The starting design is a nanobody modelled against a bacterial cell surface protein, its CDRs and part of its framework lying across the target's loops. Every structure and binding effect described here is computed, and none is measured.

Target sequence: MEIPGRVTDIQSWAFFGNRLISLNIPDSVTNIGIQAFAGNQLTEVHLPKGIKDIKLGTFASNKLQFVIIPDGVTEIKSDAFINNQLTSVTIPDSVMNIEMNAFRDNRLTKVTLGPETTYSSYSFDSTVEIVGGKLIN

Starting nanobody: QVQLVESGGGLVQAGGSLRLSCAASGSIGDINARGWYRQAPGKQRELVATIISDGNTYYADSVKGRFTISRDNAKNTVYLQMNSLKPEDTAVYYCRHVAVYGDGEYDYWGQGTQVTVSS

Here is the predicted structure of the unmutated complex.
């Protein structure tokens, strides 16, 4: 699926449960609402360069195998990538906070975080080795 | 604030039916998603069904065709009708309400209700 290049705002739940397999989000998009792509079958996604956060549950319950978080993202909110198939994730140093369950129920074994990135003990599966970052509770 | 109260759980024979209810108190807002999650012993919590404020519904593949989510806006209540129950459906079922108010995002969970399906 291709979203038109003039779109700047994707509303909350806009594509919830739509059985999407692939998605191209244009760099014109600066806002993606909560759970907007939750419950699809996405195996990959291109995240637009202009977003500042990844909101609650935005890509929950998909089939993503990897994701690259754009430089400029500061927050990865609760459940953002819960229940995917991630074996790797690239998290830039701009990310200041990774909330509860953001990467839970994935296939990650090791994640490297910037020295100022905070996370909770539930941000990742308990089996994941976290290098760097600051654990908050 | 929103408070969620689940009811309707219990013990049922395989092939049977149950109806779960989730009553919400307080302001639920016009833009929301309301749904059911379940957690079986030793398993992760999983999404079962969701109804969006615009009327769209989603079902996990494991329950599609057997479960129906519905709502009664006058009572601020969502229902999960569970038919053709299997032992694999045994779990604690949790109601969830996710809402947008202005620029805020809110996530509420119920206490859970046990469903046990005997073979």
């Amino acid at each position: 699926m291709e979203i038109p290049g003039r779109v700047t705002d994707i509303q909350s739940w806009a594509f919830f449960g739509n059985r999407l397999i692939s998605l191209n989000i244009p760099d014109s998009v600066t806002n993606i609402g909560i759970q907007a792509f939750a419950g699809n079958q996405l195996t990959e996604v291109h995240l637009p360069k202009g977003i500042k956060d990844i909101k609650l549950g935005t890509f929950a319950s998909n089939k993503l195998q990897f994701v690259i978080i754009p430089d400029g993202v500061t927050e990865i909110k609760s459940d953002a990538f819960i229940n995917n198939q991630l074996t790797s994730v690239t998290i830039p140093d701009s990310v200041m906070n990774i909330e509860m369950n953001a990467f839970r129920d994935n296939r990650l074994t090791k994640v490297t975080l910037g020295p100022e990135t905070t996370y909770s003990s539930y941000s990742f599966d308990s089996t994941v080795e976290i290098v760097g970052g600051k654990l908050i509770n | 604030q929103v408070q969620l109260v689940e009811s309707g759980g219990g013990l049922v024979q395989a092939g049977g039916s149950l109806r779960l209810s989730c009553a919400a108190s307080g302001s639920i807002g016009d833009i929301n998603a309301r749904g059911w999650y379940r957690q079986a012993p030793g398993k992760q919590r999983e999404l079962v069904a969701t109804i969006i404020s615009d009327g769209n519904t989603y079902y996990a593949d494991s329950v599609k065709g057997r479960f129906t989510i519905s709502r009664d806006n006058a009572k601020n209540t969502v229902y999960l009708q569970m038919n053709s129950l299997k032992p694999e459906d045994t779990a604690v079922y949790y109601c969830r309400h996710v809402a947008v108010y202005g620029d805020g995002e809110y996530d509420y969970w119920g206490q859970g209700t046990q469903v046990t399906v005997s073979s």

Numbering runs sequentially along each chain, without an antibody scheme. Residues belong to the nanobody unless marked as the target's.

I31 and A33 in CDR1, I52 in CDR2, and V98 and V100 in CDR3 surround target W13. L47, T50 and Y58 meet target F16. CDR3 also touches target I34 and L56, and its R96 forms a salt bridge with target D79. Each candidate is made from the parent sequence, the best design so far, and compared with it.

## Candidate 1

Which is predicted to bind more strongly, Y58I or the parent sequence?

Result: The variant appears stronger, and Y58I is carried forward. In CDR2, tyrosine lies against target F16 and G17; isoleucine keeps F16 and trades G17 for G39. Framework Q44 shifts its packing from target D105 to R104, to which R45 gains a backbone hydrogen bond. Like-charge pairings of K64 with target R19 and D107 with target D79 disappear. The compact hydrophobic side chain may let the whole nanobody settle better.

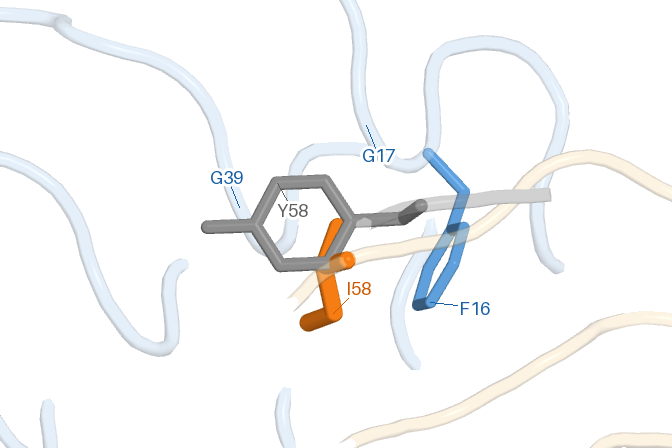
Y58I beside target F16, G17 and G39, with the old side chain gray, the new one orange and target residues blue. Only one of the repeated predictions is pictured each time, with dashes for its possible hydrogen bonds; some don't hold up in repeat predictions, and the text doesn't count them.

## Candidate 2

Does R96S+A99P+E105D damage predicted binding?

Result: It does, severely, and the variant has no dependable pose. In the parent's CDR3, R96 pairs with target D79, A99 grazes target W13 and I34, and E105 rests against target I34 and K55. Removing a charge, constraining the backbone and shortening an acid could each matter.

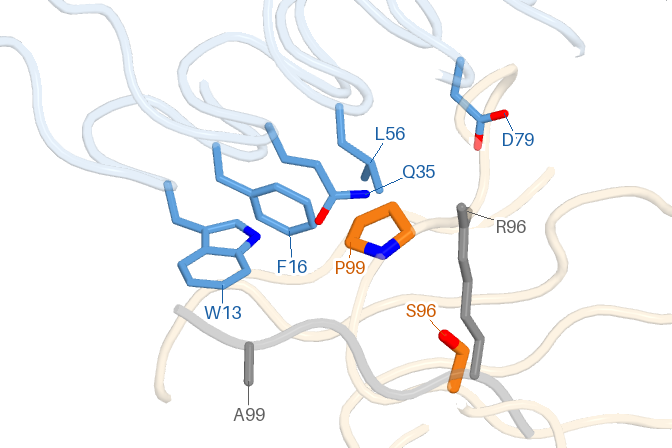
R96S and A99P overlaid on the parent's pose, near target W13, F16, Q35, L56 and D79.

## Candidate 3

Does D107Y strengthen or weaken the modelled complex?

Result: It weakens it greatly. The CDR3 aspartate touches target L56, and tyrosine reaches both L56 and I34. Y37 gains a hydrogen bond to target D79 and E105 a salt bridge with target K55, while V100 loses target I34. These mostly attractive changes do not explain the decline.

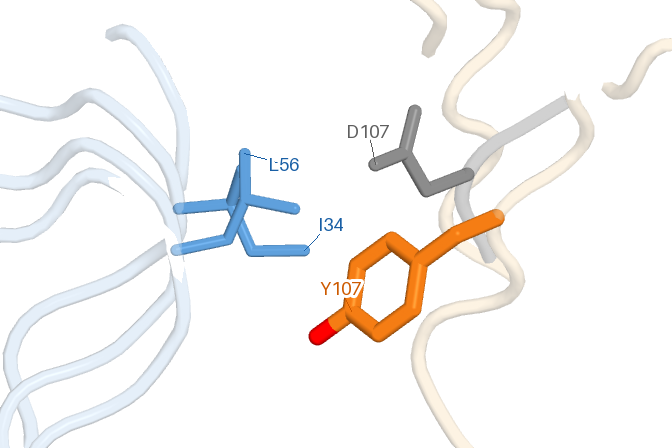
D107Y beside target I34 and L56.

## Candidate 4

If we make R96Y+A99R+V100N, do we lose predicted affinity?

Result: Yes, it falls sharply, and no reliable placement emerges. Tyrosine cannot reproduce R96's salt bridge with target D79. Arginine and asparagine bring charge and polarity where A99 and V100 face hydrophobic target W13 and I34. Any of these CDR3 changes could be responsible.

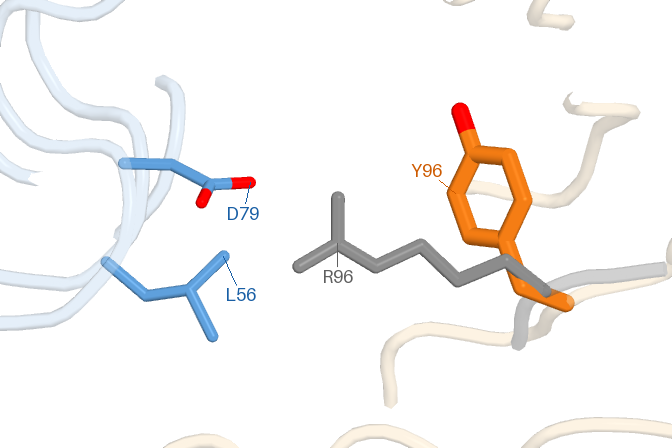
R96Y overlaid on the parent's pose, near target L56 and D79.

## Candidate 5

How does N32W+A33M+E105V rank against the parent sequence in predicted binding?

Result: The parent is far stronger, and the variant's position is uncertain. In CDR1, N32 skims target W13 and A33 sits against it, so larger side chains may crowd the ring. Valine also removes E105's charge beside target K55, and we cannot separate these effects.

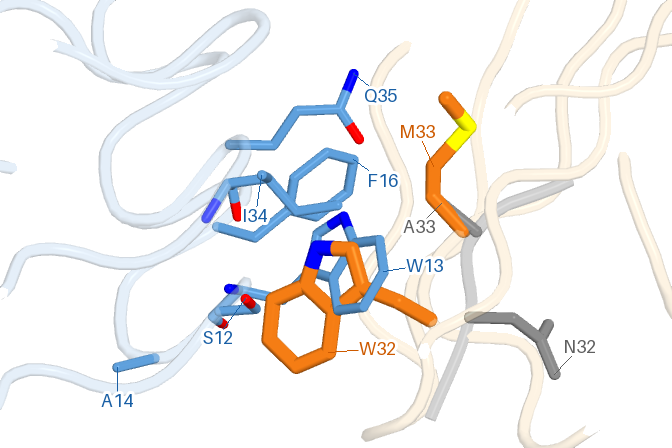
N32W and A33M overlaid on the parent's pose, near target S12, W13, A14, F16, I34 and Q35.

## Candidate 6

Is I52T expected to harm binding?

Result: It is; binding suffers. Both side chains touch target W13 and F16 from CDR2. Threonine is smaller and carries a hydroxyl, so it probably offers these rings a poorer hydrophobic surface.

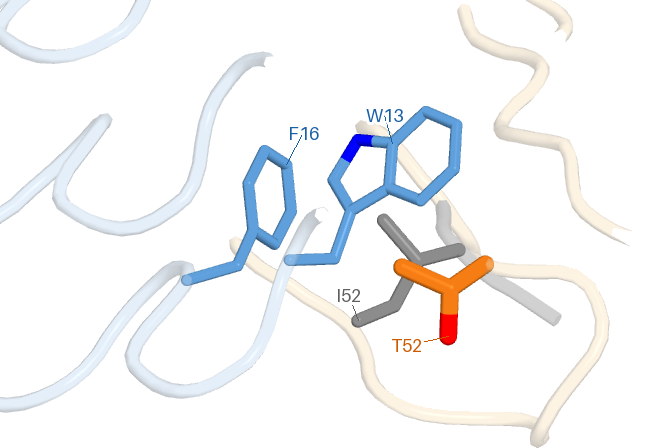
I52T beside target W13 and F16.

## Candidate 7

Does I31Y+V98F+E105Y make the predicted complex stronger or weaker?

Result: Much weaker, with no trustworthy pose. In the parent, I31 touches target W13, V98 touches target W13 and L56, and E105 touches target I34 and K55. Aromatic rings in all these places may be too bulky, though no single mutation can be blamed.

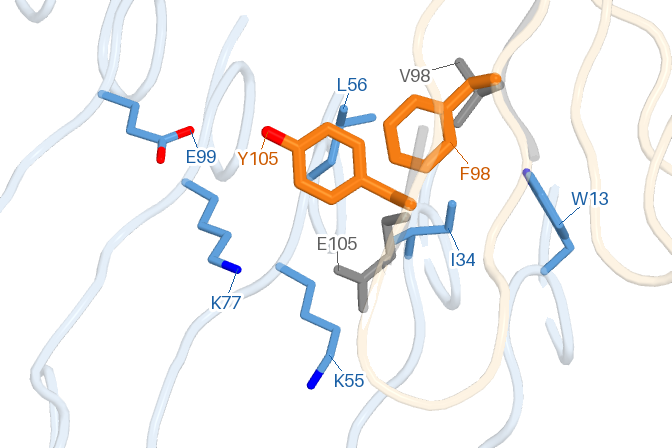
V98F and E105Y overlaid on the parent's pose, near target W13, I34, K55, L56, K77 and E99.

## Candidate 8

Does A99P alone cost us predicted affinity?

Result: Yes, a great deal, and the binding arrangement becomes unclear. A99 only brushes target W13 and I34, but its neighbors V98 and V100 both lean on that tryptophan. Proline restricts the backbone and removes its amide hydrogen, which may distort CDR3. This mutation could be enough to account for candidate 2.

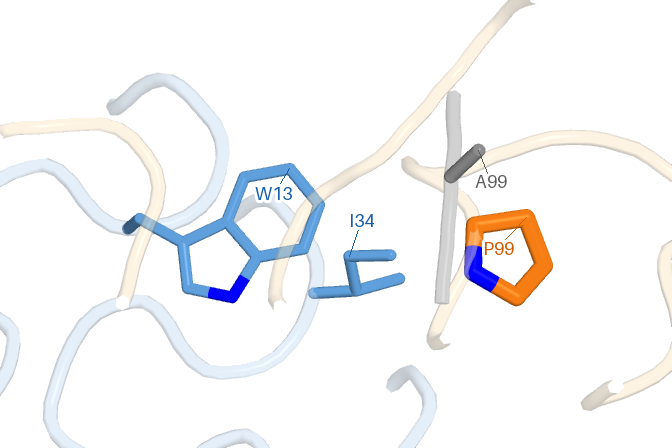
A99P overlaid on the parent's pose, near target W13 and I34.

## Candidate 9

Which should bind more strongly, I31Y+A33K+V100N or the parent sequence?

Result: The parent, by a wide computed margin; the variant finds no convincing pose. All the original residues contact target W13, and V100 also meets target I34. Adding bulk, charge and polarity together plausibly spoils this hydrophobic enclosure.

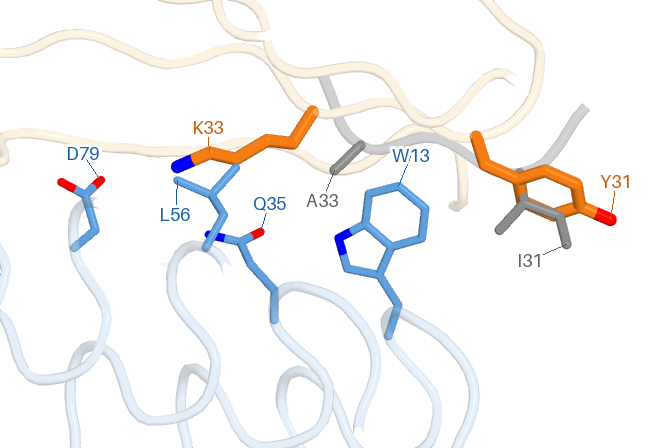
I31Y and A33K near target W13, Q35, L56 and D79.

## Candidate 10

Does modelled binding suffer with T57S+V100T+D107E?

Result: It does, badly, and the nanobody cannot be placed with confidence. T57 in CDR2 lightly touches target F16 and G17, V100 meets target W13 and I34, and D107 meets target L56. The changes look conservative, but threonine puts a hydroxyl in a hydrophobic contact. That is a possible cause, untested alone.

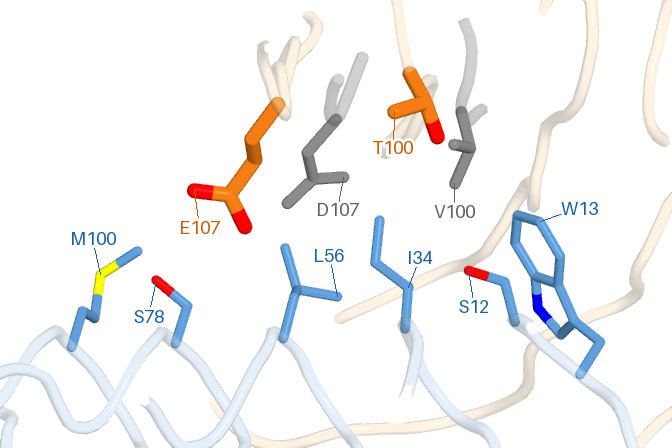
V100T and D107E near target S12, W13, I34, L56, S78 and M100.

## Candidate 11

Is R96G predicted to strengthen or weaken the complex?

Result: It weakens it greatly, leaving the pose unresolved. Glycine gives up the salt bridge with target D79 and loosens the backbone at the base of CDR3. Either the charge or arginine's support of the loop could matter.

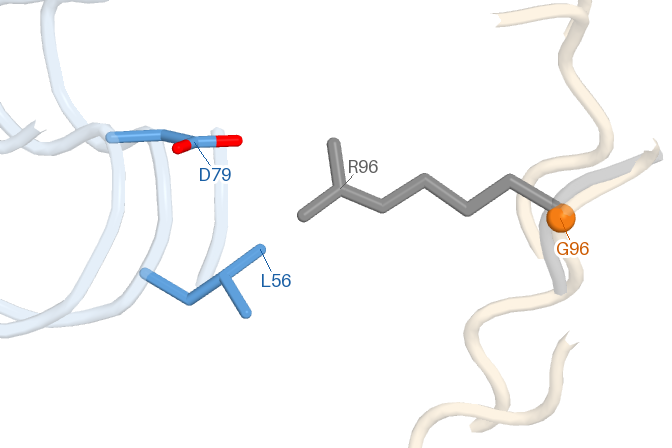
R96G near target L56 and D79.

## Candidate 12

If we make V98M, does computed affinity fall?

Result: No, it rises, and V98M joins Y58I in the parent sequence. Valine touches target W13 and L56; methionine keeps W13 and reaches target Q35 instead of L56. E105 also gains a salt bridge with target K55. A longer, flexible side chain may fit better along the tryptophan.

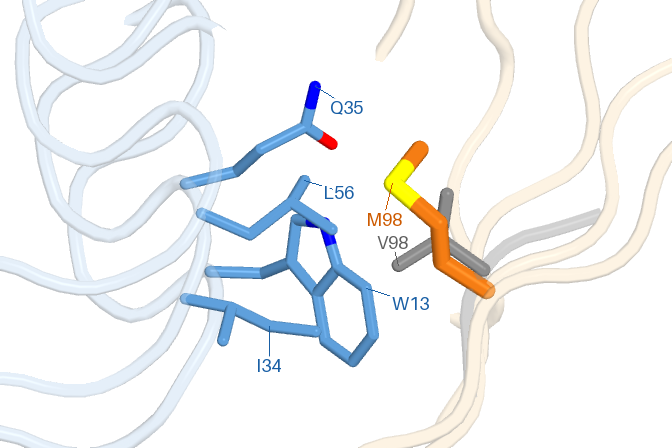
V98M beside target W13, I34, Q35 and L56.

## Candidate 13

Between T50L+I58N+D107Y and the parent sequence, which is the stronger predicted binder?

Result: The parent, by far, and the variant lacks a credible pose. T50 and I58 both contact target F16, I58 also meets target G39, and D107 touches target L56. Asparagine removes hydrophobic surface while the other mutations add bulk; their separate effects are unknown here.

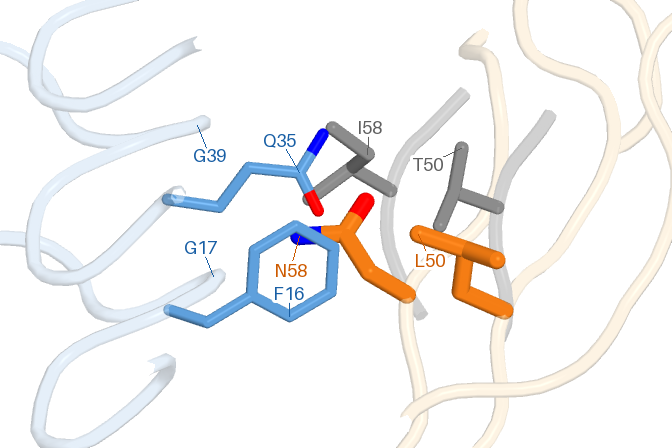
T50L and I58N near target F16, G17, Q35 and G39.

## Candidate 14

Does T50L alone impair predicted binding?

Result: It does, heavily, and no pose can be relied on. T50 in CDR2 rests against target F16, seemingly a good partner for leucine. The larger side chain may be awkward in this parent, but the contacts give no explanation.

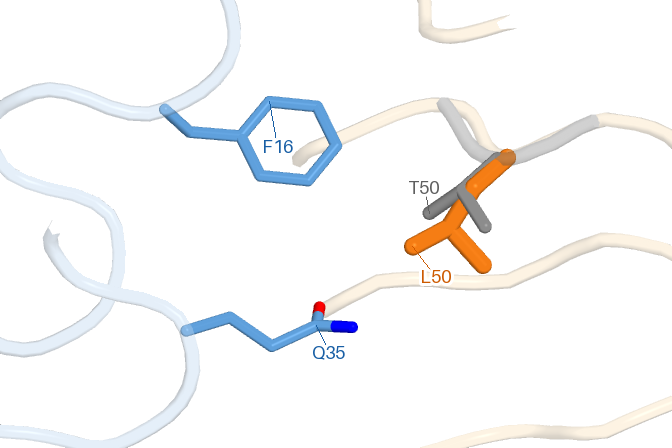
T50L overlaid on the parent's pose, near target F16 and Q35.

## Candidate 15

Does I31D+S53D+I58N tighten or loosen the modelled complex?

Result: It loosens it. D31 only grazes target W13, which I31 contacted fully, and M98 loses that ring too. N58 keeps target F16 but loses G39. Position 53 in CDR2 has no lasting target contact before or after. Reduced hydrophobic packing is the likely cause, although no mutation is isolated.

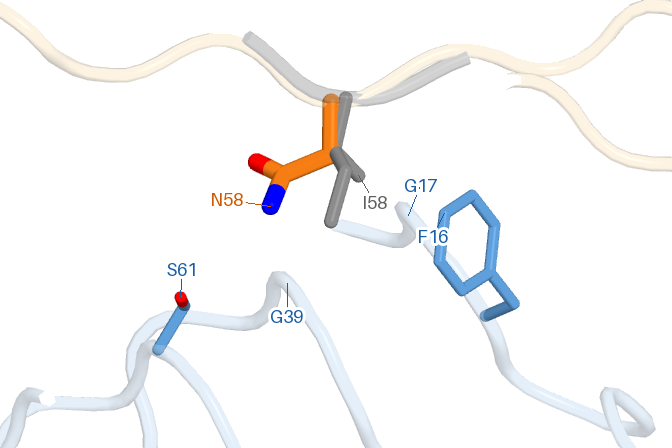
I58N beside target F16, G17, G39 and S61.

## Candidate 16

If we make T50L+A99E+D107Y, do we give up predicted affinity?

Result: No, we gain it, and all these mutations are kept. L50 retains threonine's contact with target F16, and Y107 adds target I34 to L56. E99 grazes only target W13, where alanine also brushed I34. R96 loses its salt bridge with target D79, so that bond appears dispensable here.

T50L and D107Y each fared far worse alone, the latter in an earlier parent. Their effects seem to depend on context, and the contacts do not explain the reversal. A99E is untested alone, so the credit belongs to the combination.

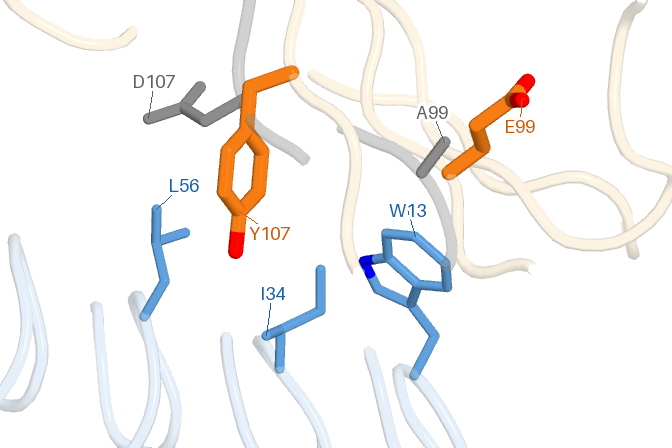
A99E and D107Y beside target W13, I34 and L56.

## What the target wants

The best design carries T50L+Y58I+V98M+A99E+D107Y. It has a confidently modelled interface and is predicted to bind far better than the start.

Final nanobody: QVQLVESGGGLVQAGGSLRLSCAASGSIGDINARGWYRQAPGKQRELVALIISDGNTIYADSVKGRFTISRDNAKNTVYLQMNSLKPEDTAVYYCRHMEVYGDGEYYYWGQGTQVTVSS

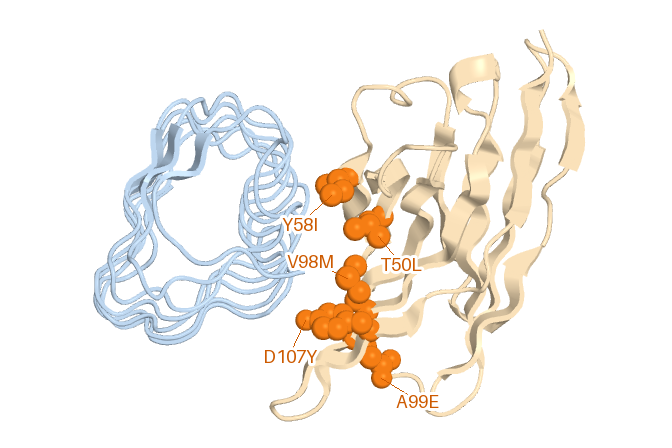
The final complex, target pale blue and nanobody pale orange, with side chains that differ from the start as orange spheres.

The predictions favor hydrophobic cover for the target's aromatic residues. Target W13 is surrounded by I31, small A33, I52, flexible M98 and V100. Target F16 is met by L50, I52 and I58, and its backbone hydrogen bonds with N56. Y107 covers target I34 and L56. Polar contacts complete the interface: acidic E105 pairs with target K55, and framework R45 makes a backbone hydrogen bond to target R104.

The predictions disfavor threonine at 52, proline at 99 and glycine at 96, where arginine remains the safest choice even without its salt bridge. Less certainly, since the evidence comes from combined mutations, they argue against polar residues at 31, 58 and 100 and against bulky additions around target W13. They favor L50 and Y107 only as tested together with E99, in a design already carrying I58 and M98.